Editing a nanobody against glutaredoxin-2

The target is mitochondrial glutaredoxin-2 from Rotaria: MNAINFQISNNDKRTLINATIIIFRNVFRRITLSANVASSISSNDVLVDKVQQLINNHKVIIFSKTFCPYCIKAKEILGRYKLHDYKIVELDEIPNGNEYQNILEKIIDAKTVPRIFIDGKCIGGCDDTLILHRNGDLEKILKQINTI

The starting nanobody, numbered sequentially along its chain, is: QVQLVESGGGSVQAGGSLRLSCAASGKTLNIQIMGWFRQAPGKEREGVAALRVLGGSTYYADSVKGRFTVSLDNAKNTVYLQMNSLKPEDTALYYCAAISSNLDDVLDESNYKYWGQGTQVTVSA

This is the structural model for those sequences.
């Protein structure tokens, strides 16, 4: 007959109960801290995550304004390629367009449009795009990431 | 906001080789061009080699073409300068530099915003 029951002293039972309370208290405190951190997340932090997701989720993305001559020129250069993962964000046509520019300034120290990213890396603005186009580097990287 | 740290300098006899490294840190996402410059005693600083981060185009001063090779490890944000067939006239303090915009004059030091402290290369006859 196998006896599985261990005799536990009163002191051992109190130690086990105290350890259980400490573990439960620490779990509860961690849940409370996680909730407090979540409640302190501002709408600016949500928008930062959205901008970063846009940059990372598209092989080519341009932040643009419809009326900007440099934006028009940059889109014409990019449009010469048959891009299959190309996102255009017209900041003058969305709510919070100015806040998108403030976020771009925070992450890459550049606020102006156009602002172009390829495979999550900033390539710069219109003049940068033109130079990379003329010297063949733009076509090379677009082929390397299979977007043409 | 970008920090550049060179390493790999030292002394070597003529005909030898050295490899310089430059690690970039900080807000590196917008770096478009990284370059190597050198300054010999009593001379002006001159461009040696540069590359475009995107696309990988490389540029060399005529004095080092065929002997020096610039390369980039994107995962480590590190640019390298492989220096082969070294000559006494290659003796200089070598600097890593970077800029956050593309331009055509990639070996012109006046265009570079971020600079390392330099690493000494000495080539004895």
């Amino acid at each position: 007959m196998n006896a599985i029951n261990f005799q536990i002293s009163n002191n051992d039972k109190r130690t086990l109960i105290n350890a259980t309370i400490i573990i439960f208290r620490n779990v509860f405190r961690r849940i409370t801290l996680s909730a407090n951190v979540a409640s302190s997340i501002s709408s600016n932090d949500v928008l930062v995550d959205k901008v970063q997701q846009l940059i990372n989720n598209h092989k080519v993305i341009i932040f643009s304004k419809t009326f900007c001559p440099y934006c028009i020129k940059a889109k014409e250069i990019l449009g010469r390629y048959k891009l299959h993962d190309y996102k255009i964000v017209e900041l003058d046509e969305i709510p919070n367009g100015n806040e998108y520019q403030n976020i771009l300034e925070k992450i890459i120290d550049a606020k102006t449009v156009p602002r172009i990213f390829i495979d999550g890396k900033c390539i710069g603005g219109c003049d940068d795009t033109l130079i990379l186009h003329r010297n063949g580097d733009l076509e090379k990287i677009l082929k390397q990431i299979n977007t043409i | 906001q970008v920090q550049l740290v060179e390493s790999g300098g030292g002394s070597v006899q003529a005909g030898g080789s050295l490899r310089l490294s430059c690690a970039a840190s900080g807000k590196t996402l917008n770096i478009q061009i990284m370059g190597w410059f050198r300054q010999a005693p009593g001379k002006e600083r001159e461009g040696v080699a540069a590359l475009r981060v995107l696309g990988g185009s490389t540029y060399y001063a005529d004095s080092v073409k065929g002997r020096f090779t610039v390369s980039l490890d994107n995962a480590k944000n590190t640019v390298y300068l492989q220096m082969n067939s070294l000559k006494p006239e290659d003796t200089a303090l070598y600097y890593c530099a970077a800029i956050s915009s593309n331009l055509d004059d990639v070996l012109d030091e006046s265009n570079y915003k971020y600079w390392g402290q330099g690493t000494q290369v000495t080539v004895s006859a």

The structures and binding effects described here are computed predictions, not measurements.

What happens when the binder's CDR3 loop receives the edit Ser101Arg?

Result: Predicted affinity rises, and this mutant becomes the parent, the design on which further edits are made. Ser101 only grazes the target's Asp128, and so does Arg101. No salt bridge appears, and the contacts do not explain the gain.

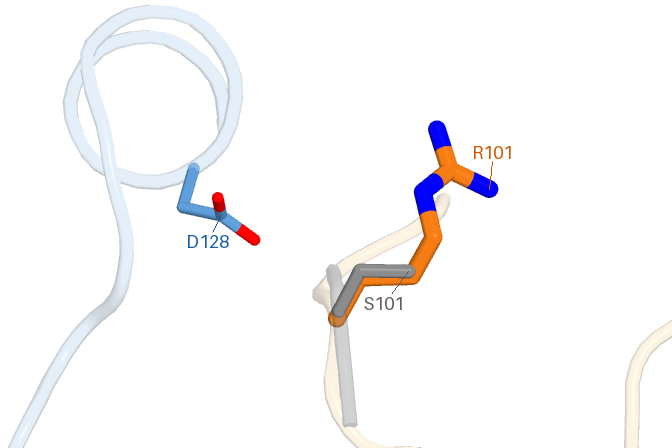
Ser101Arg beside target Asp128, with the old side chain gray, the new one orange and target residues blue. These views use one predicted model apiece and draw its polar contacts as dashes; the text follows the consensus of the predictions, so the two can differ.

How does the binder respond to Arg52Gln and Gly55Asp together in CDR2?

Result: Predicted affinity falls sharply, and the parent is kept. In the parent, Arg52 forms a salt bridge with target Asp137, and the backbone of Gly55 hydrogen-bonds to target Lys140. The mutant cannot be placed reliably on the target. Removing a positive charge and adding a negative one near that aspartate may turn attraction into repulsion.

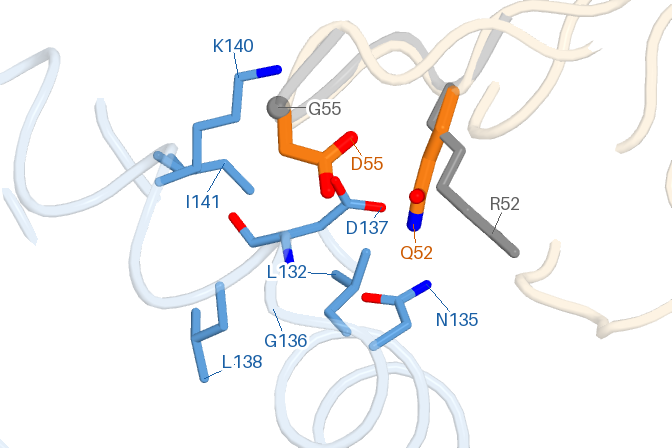
Arg52Gln and Gly55Asp, with the mutant laid onto the parent's pose near target Asp137, Lys140 and Ile141.

What about Lys27Arg in CDR1, paired with Ser57Leu in CDR2?

Result: Predicted affinity is about the same, so neither edit is adopted. Arg27 preserves the lysine's salt bridge with target Asp109. Leu57 trades the serine's hydrogen bond to target Asp137 for packing against target Asp137, Lys140 and Ile141. Neighboring CDR2 contacts also shift, and the gains and losses may simply cancel.

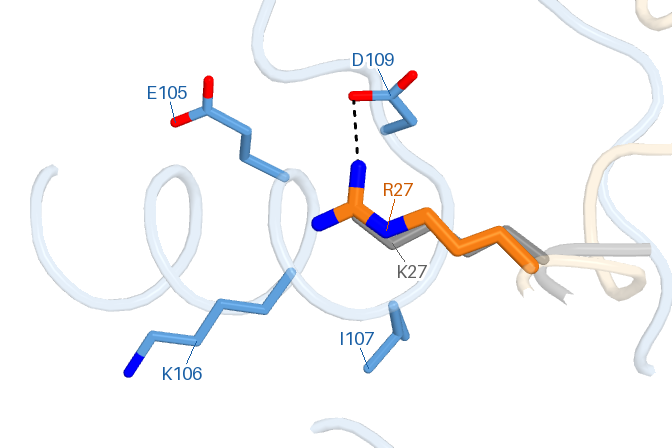
Lys27Arg near target Glu105, Lys106, Ile107 and Asp109.

What follows from Arg101Ser and Asp104Gly in CDR3?

Result: The mutant is far less likely to bind, by the model, and is set aside. In the parent, Arg101 and Asp104 only brush target Asp128 and Ile131, respectively, although Asp104 forms a salt bridge with target Arg134 in the starting design. No dependable pose emerges for the mutant. It undoes an earlier gain, and glycine may also loosen the loop.

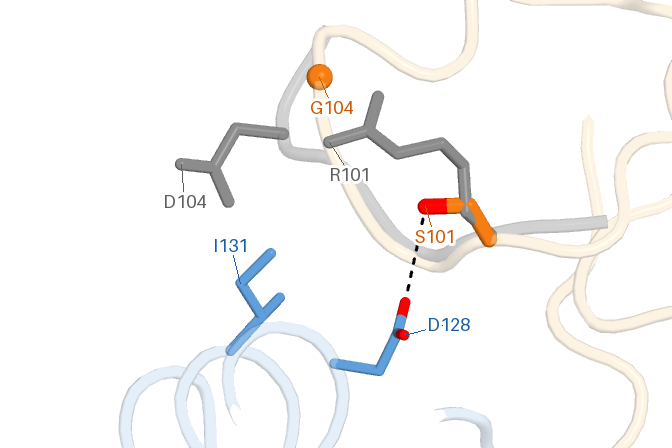
Arg101Ser and Asp104Gly with target Asp128 and Ile131.

How do Gly55Ala in CDR2 and Glu109Pro in CDR3 fare together?

Result: Predicted affinity increases greatly, and both edits pass into the parent. Ala55 keeps the backbone hydrogen bond to target Lys140 and adds packing against target Asp137 and Ile141, suggesting that its methyl group fills a small space. Binder position 109 makes no lasting target contact as either residue. Proline could still stiffen the loop, so the credit belongs to the pair.

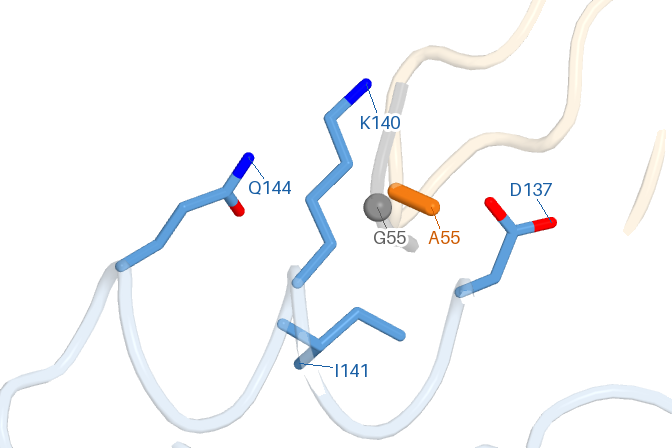
Gly55Ala among target Asp137, Lys140, Ile141 and Gln144.

What is the effect of Asn30Tyr in CDR1 with Gly56Gln in CDR2?

Result: This mutant is expected to be a much weaker binder, and the parent stays. Asn30 hydrogen-bonds to the backbone of target Ile108 and lies against target Ile108 and Cys122. Tyr30 retains only the Ile108 packing, and binder Lys27 stops packing against target Asp109. Gln56, like glycine, hardly reaches target Lys140. The ring may unsettle CDR1, or losing glycine may strain CDR2.

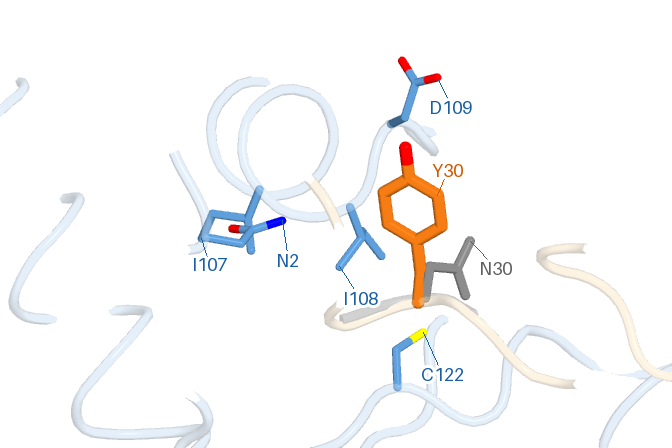
Asn30Tyr near target Ile108, Asp109 and Cys122, with the parent laid onto the mutant's pose.

What does the single edit Ala55Leu do?

Result: Predicted affinity decreases steeply, so alanine remains. Ala55 sits against target Asp137 and Ile141, whereas the mutant has no trustworthy placement. A space that accepts a methyl group is probably too tight for leucine.

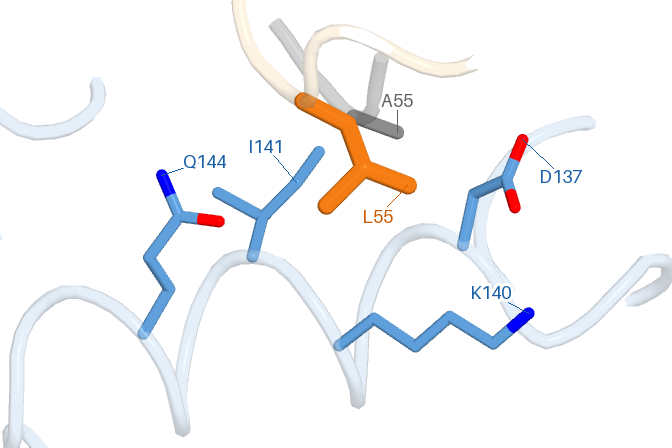
Ala55Leu with target Asp137, Lys140, Ile141 and Gln144.

What if Asn30Tyr is combined with Gly56His?

Result: The mutant is inferior by the score and is not kept. Tyr30 meets target Ile108 and Asp109 but again lacks the asparagine's hydrogen bond. His56 stays at the fringe of target Lys140. Both Asn30Tyr mutants also replace Gly56, so the cause remains open.

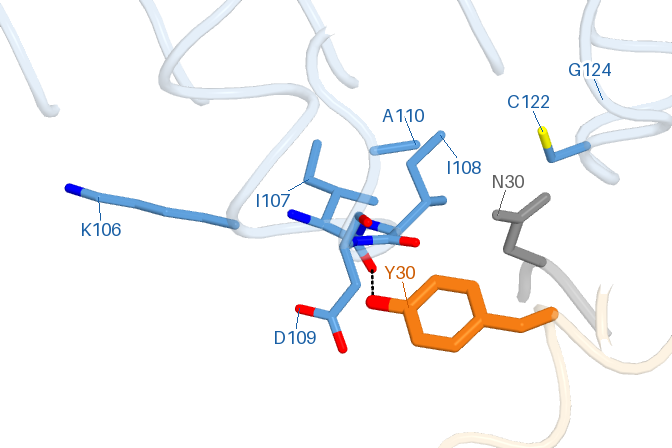
Asn30Tyr beside target Ile108, Asp109 and Cys122.

What do two tyrosines, Gln32Tyr in CDR1 and Ala55Tyr in CDR2, bring?

Result: Predicted affinity falls a long way, and both are dropped. The parent's Gln32 hydrogen-bonds to the backbone of target Cys122 and rests against target Ile123, while the mutant finds no convincing pose. Crowding at position 55 would fit the leucine result, but losing the glutamine could matter too.

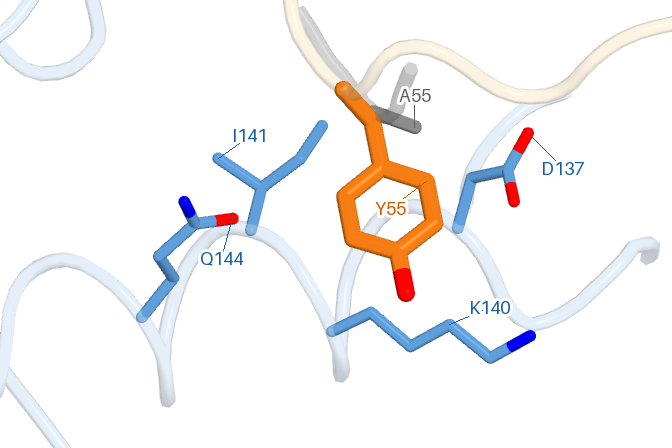
Ala55Tyr among target Asp137, Lys140, Ile141 and Gln144.

How does Leu103Trp in CDR3 affect the design?

Result: Predicted affinity decreases, and leucine is retained. Both side chains make only glancing contact with target Ile131, which leaves the decline unexplained.

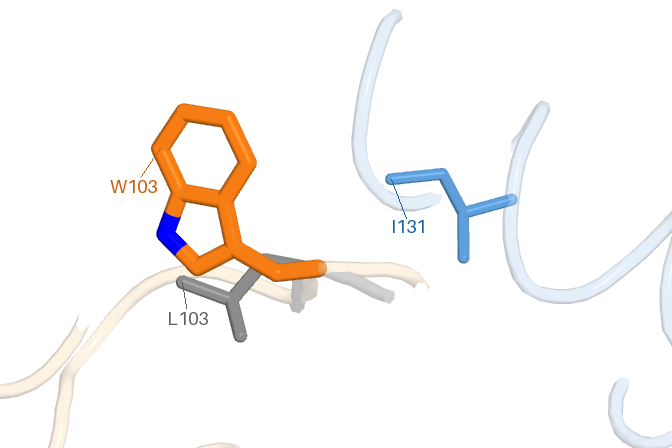
Leu103Trp next to target Ile131.

What comes of making Arg101Glu and Leu103Thr together?

Result: Predicted affinity holds roughly level, and the parent stands. The two positions remain marginal to target Asp128 and Ile131, respectively. Between them, binder Asn102 gains a hydrogen bond to that aspartate and packing against that isoleucine, with no evident net benefit.

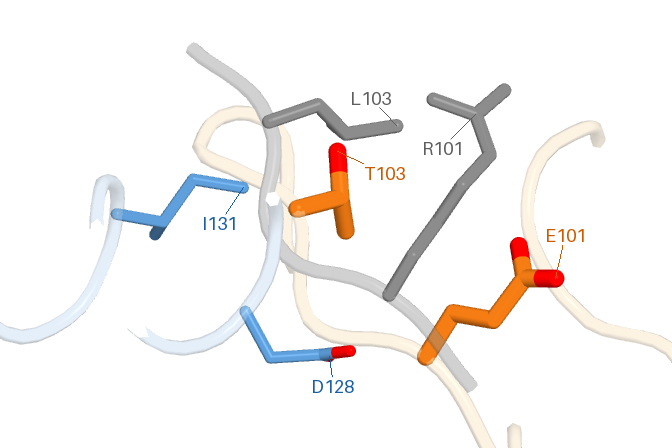
Arg101Glu and Leu103Thr with target Asp128 and Ile131.

And Arg101Glu on its own?

Result: The mutant is about equal by the score, so arginine stays. Glu101 just skims target Asp128, and binder Asn102 again gains its hydrogen bond. Since reversing the charge changes so little, positive charge alone is unlikely to explain arginine's advantage over serine.

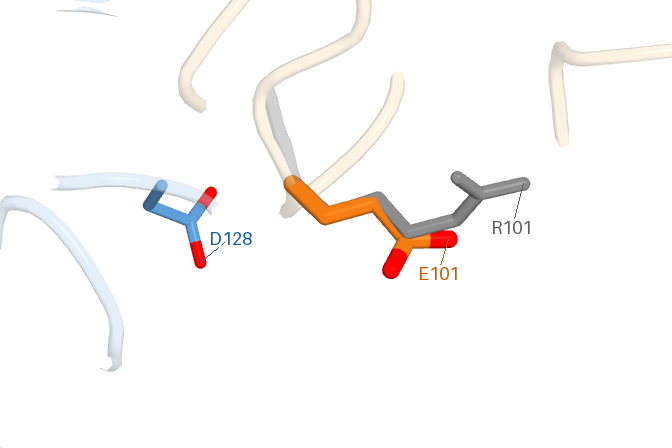
Arg101Glu beside target Asp128, with the parent laid onto the mutant's pose.

Where do Leu29Gln in CDR1 and Asn102His in CDR3 lead?

Result: The mutant is expected to be a stronger binder and becomes the parent. His102 keeps the backbone hydrogen bond to target Asp128 and extends the packing from target Asp128 and Leu132 to Ile131. Gln29 loses the leucine's close contact with target Ile108, and binder Leu54 loses target Ile123. The ring's broader coverage of the target helix may outweigh those losses, though neither edit is tested alone.

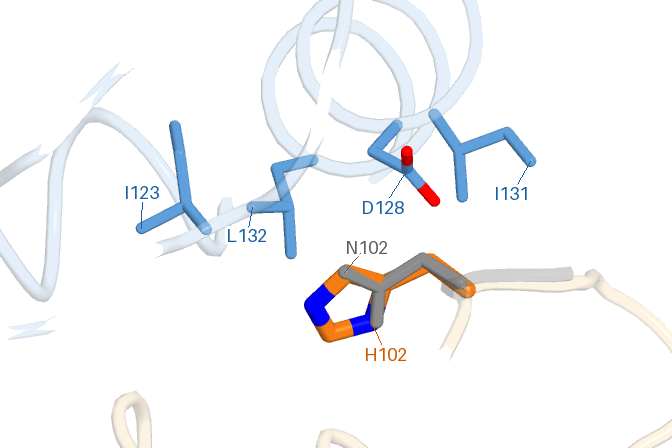
Asn102His with target Ile123, Asp128, Ile131 and Leu132.

What happens with Asn30Ile in CDR1 and Leu54Ile in CDR2?

Result: Predicted affinity rises, and the pair is carried forward. Ile30 rests against target Ile108, as Asn30 does in this parent, where its earlier hydrogen bond is already absent. Ile54 keeps target Lys121 and Ile141 and adds Ile123, while binder Gln29 gains a hydrogen bond to the backbone of target Ile107. Isoleucine's shape may suit these hydrophobic surfaces, and either edit could be responsible.

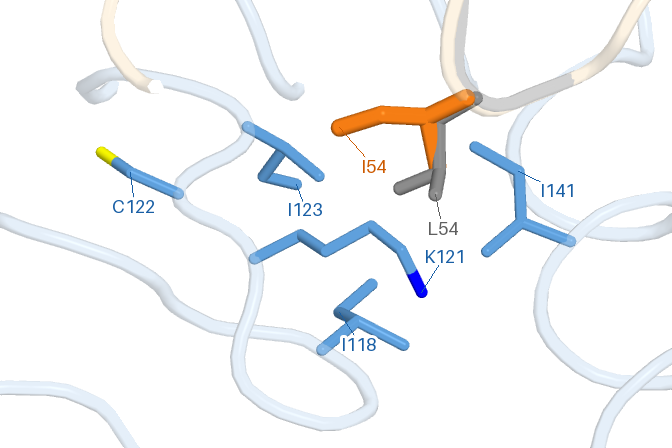
Leu54Ile among target Ile118, Lys121, Ile123 and Ile141.

How does Arg52Ser alone compare with the parent?

Result: It is less likely to bind, by the model, and is not adopted. The salt bridge to target Asp137 dwindles to a faint contact, and binder Ile54 loses target Ile123. Serine presumably lacks the reach and charge that this site favors.

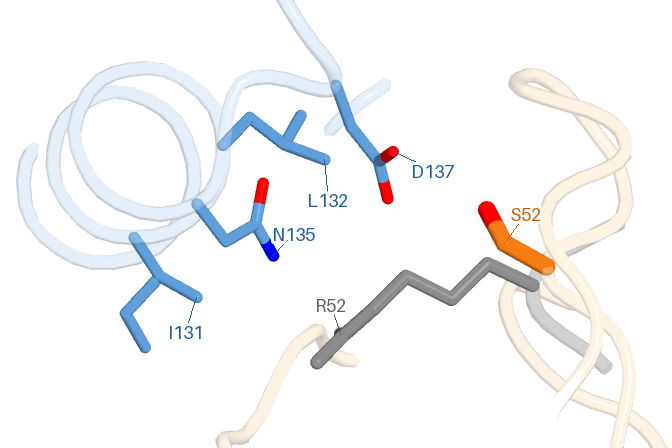
Arg52Ser near target Leu132, Asn135 and Asp137.

What if Lys27Tyr accompanies Arg52Gly?

Result: Predicted affinity decreases greatly, leaving the parent in place. Tyr27 hydrogen-bonds to the target backbone at Lys106, Ile107 and Ile108, and binder Tyr59 gains a hydrogen bond to target Asp137. However, the salt bridges to target Asp109 and Asp137 both disappear, and the new hydrogen bonds apparently cannot replace them.

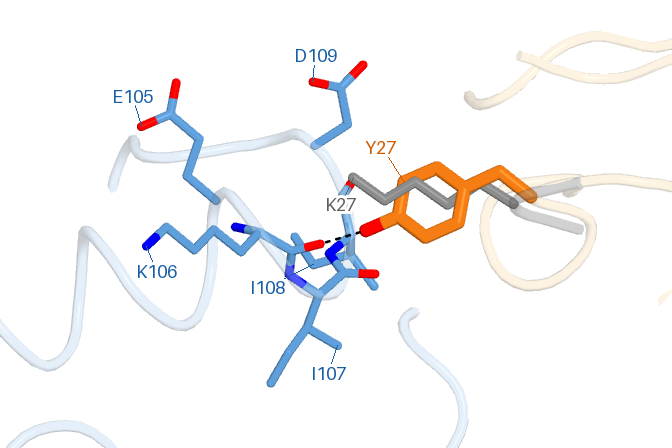
Lys27Tyr beside target Lys106, Ile107, Ile108 and Asp109.

How do Ser57Gly and Arg101Thr fare?

Result: The mutant is far inferior by the score and is discarded. Gly57 loses the hydrogen bond to target Asp137, while Thr101 remains peripheral to target Asp128. Binder Ile54 also loses target Ile123 and Ile141, and binder Ala55 its bond to target Lys140. This suggests that CDR2 slips, although Arg101Thr may contribute.

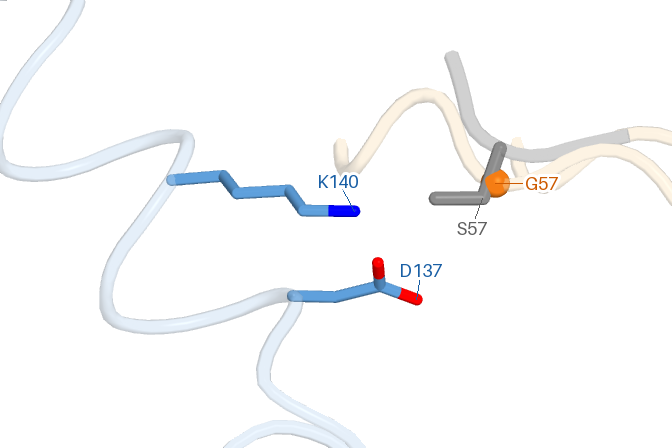
Ser57Gly with target Asp137 and Lys140.

What is the effect of Lys27Met with Ala55Ile?

Result: Predicted affinity falls sharply, and neither edit is kept. Met27 touches target Ile108 and Asp109 but forfeits the salt bridge to that aspartate and the hydrogen bond to the backbone of target Lys106. Ile55 still packs but loses its backbone hydrogen bonds to target Lys140 and Gln144. Lost charge and added bulk are both plausible causes.

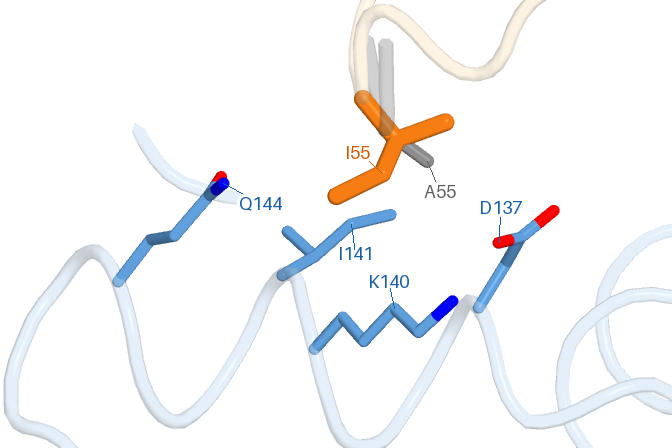
Ala55Ile among target Asp137, Lys140, Ile141 and Gln144.

The best design overall carries Leu29Gln, Asn30Ile, Leu54Ile, Gly55Ala, Ser101Arg, Asn102His and Glu109Pro. Its predicted affinity is far above the start's, and its interface is modelled with confidence.

Its sequence is: QVQLVESGGGSVQAGGSLRLSCAASGKTQIIQIMGWFRQAPGKEREGVAALRVIAGSTYYADSVKGRFTVSLDNAKNTVYLQMNSLKPEDTALYYCAAISRHLDDVLDPSNYKYWGQGTQVTVSA

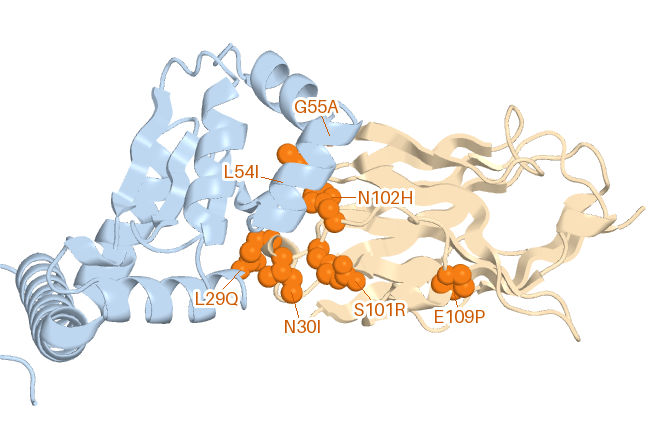
The final complex, with the target pale blue, the binder pale orange and the side chains that differ from the start as orange spheres.

Against this target, the predictions favor complementary charges: binder Lys27 (or perhaps arginine) at target Asp109, binder Arg52 at target Asp137, and binder Asp104 at target Arg134. They favor polar side chains at binder Gln29 and Gln32 for bonding to the target backbone, and at binder Ser57 for bonding to target Asp137. Packing comes from binder Ile30 on target Ile108, binder Ile54 on target Lys121, Ile123 and Ile141, and binder His102 on target Asp128, Ile131 and Leu132. Binder position 55 does best small, as alanine, while 101 accepts arginine or glutamate.

The predictions disfavor bulk at binder position 55, tryptophan at 103 and removal of Arg52. Paired edits also cast doubt on tyrosine at 30 or 32, an uncharged residue at 27, replacement of Gly56, and glycine at 57 or 104.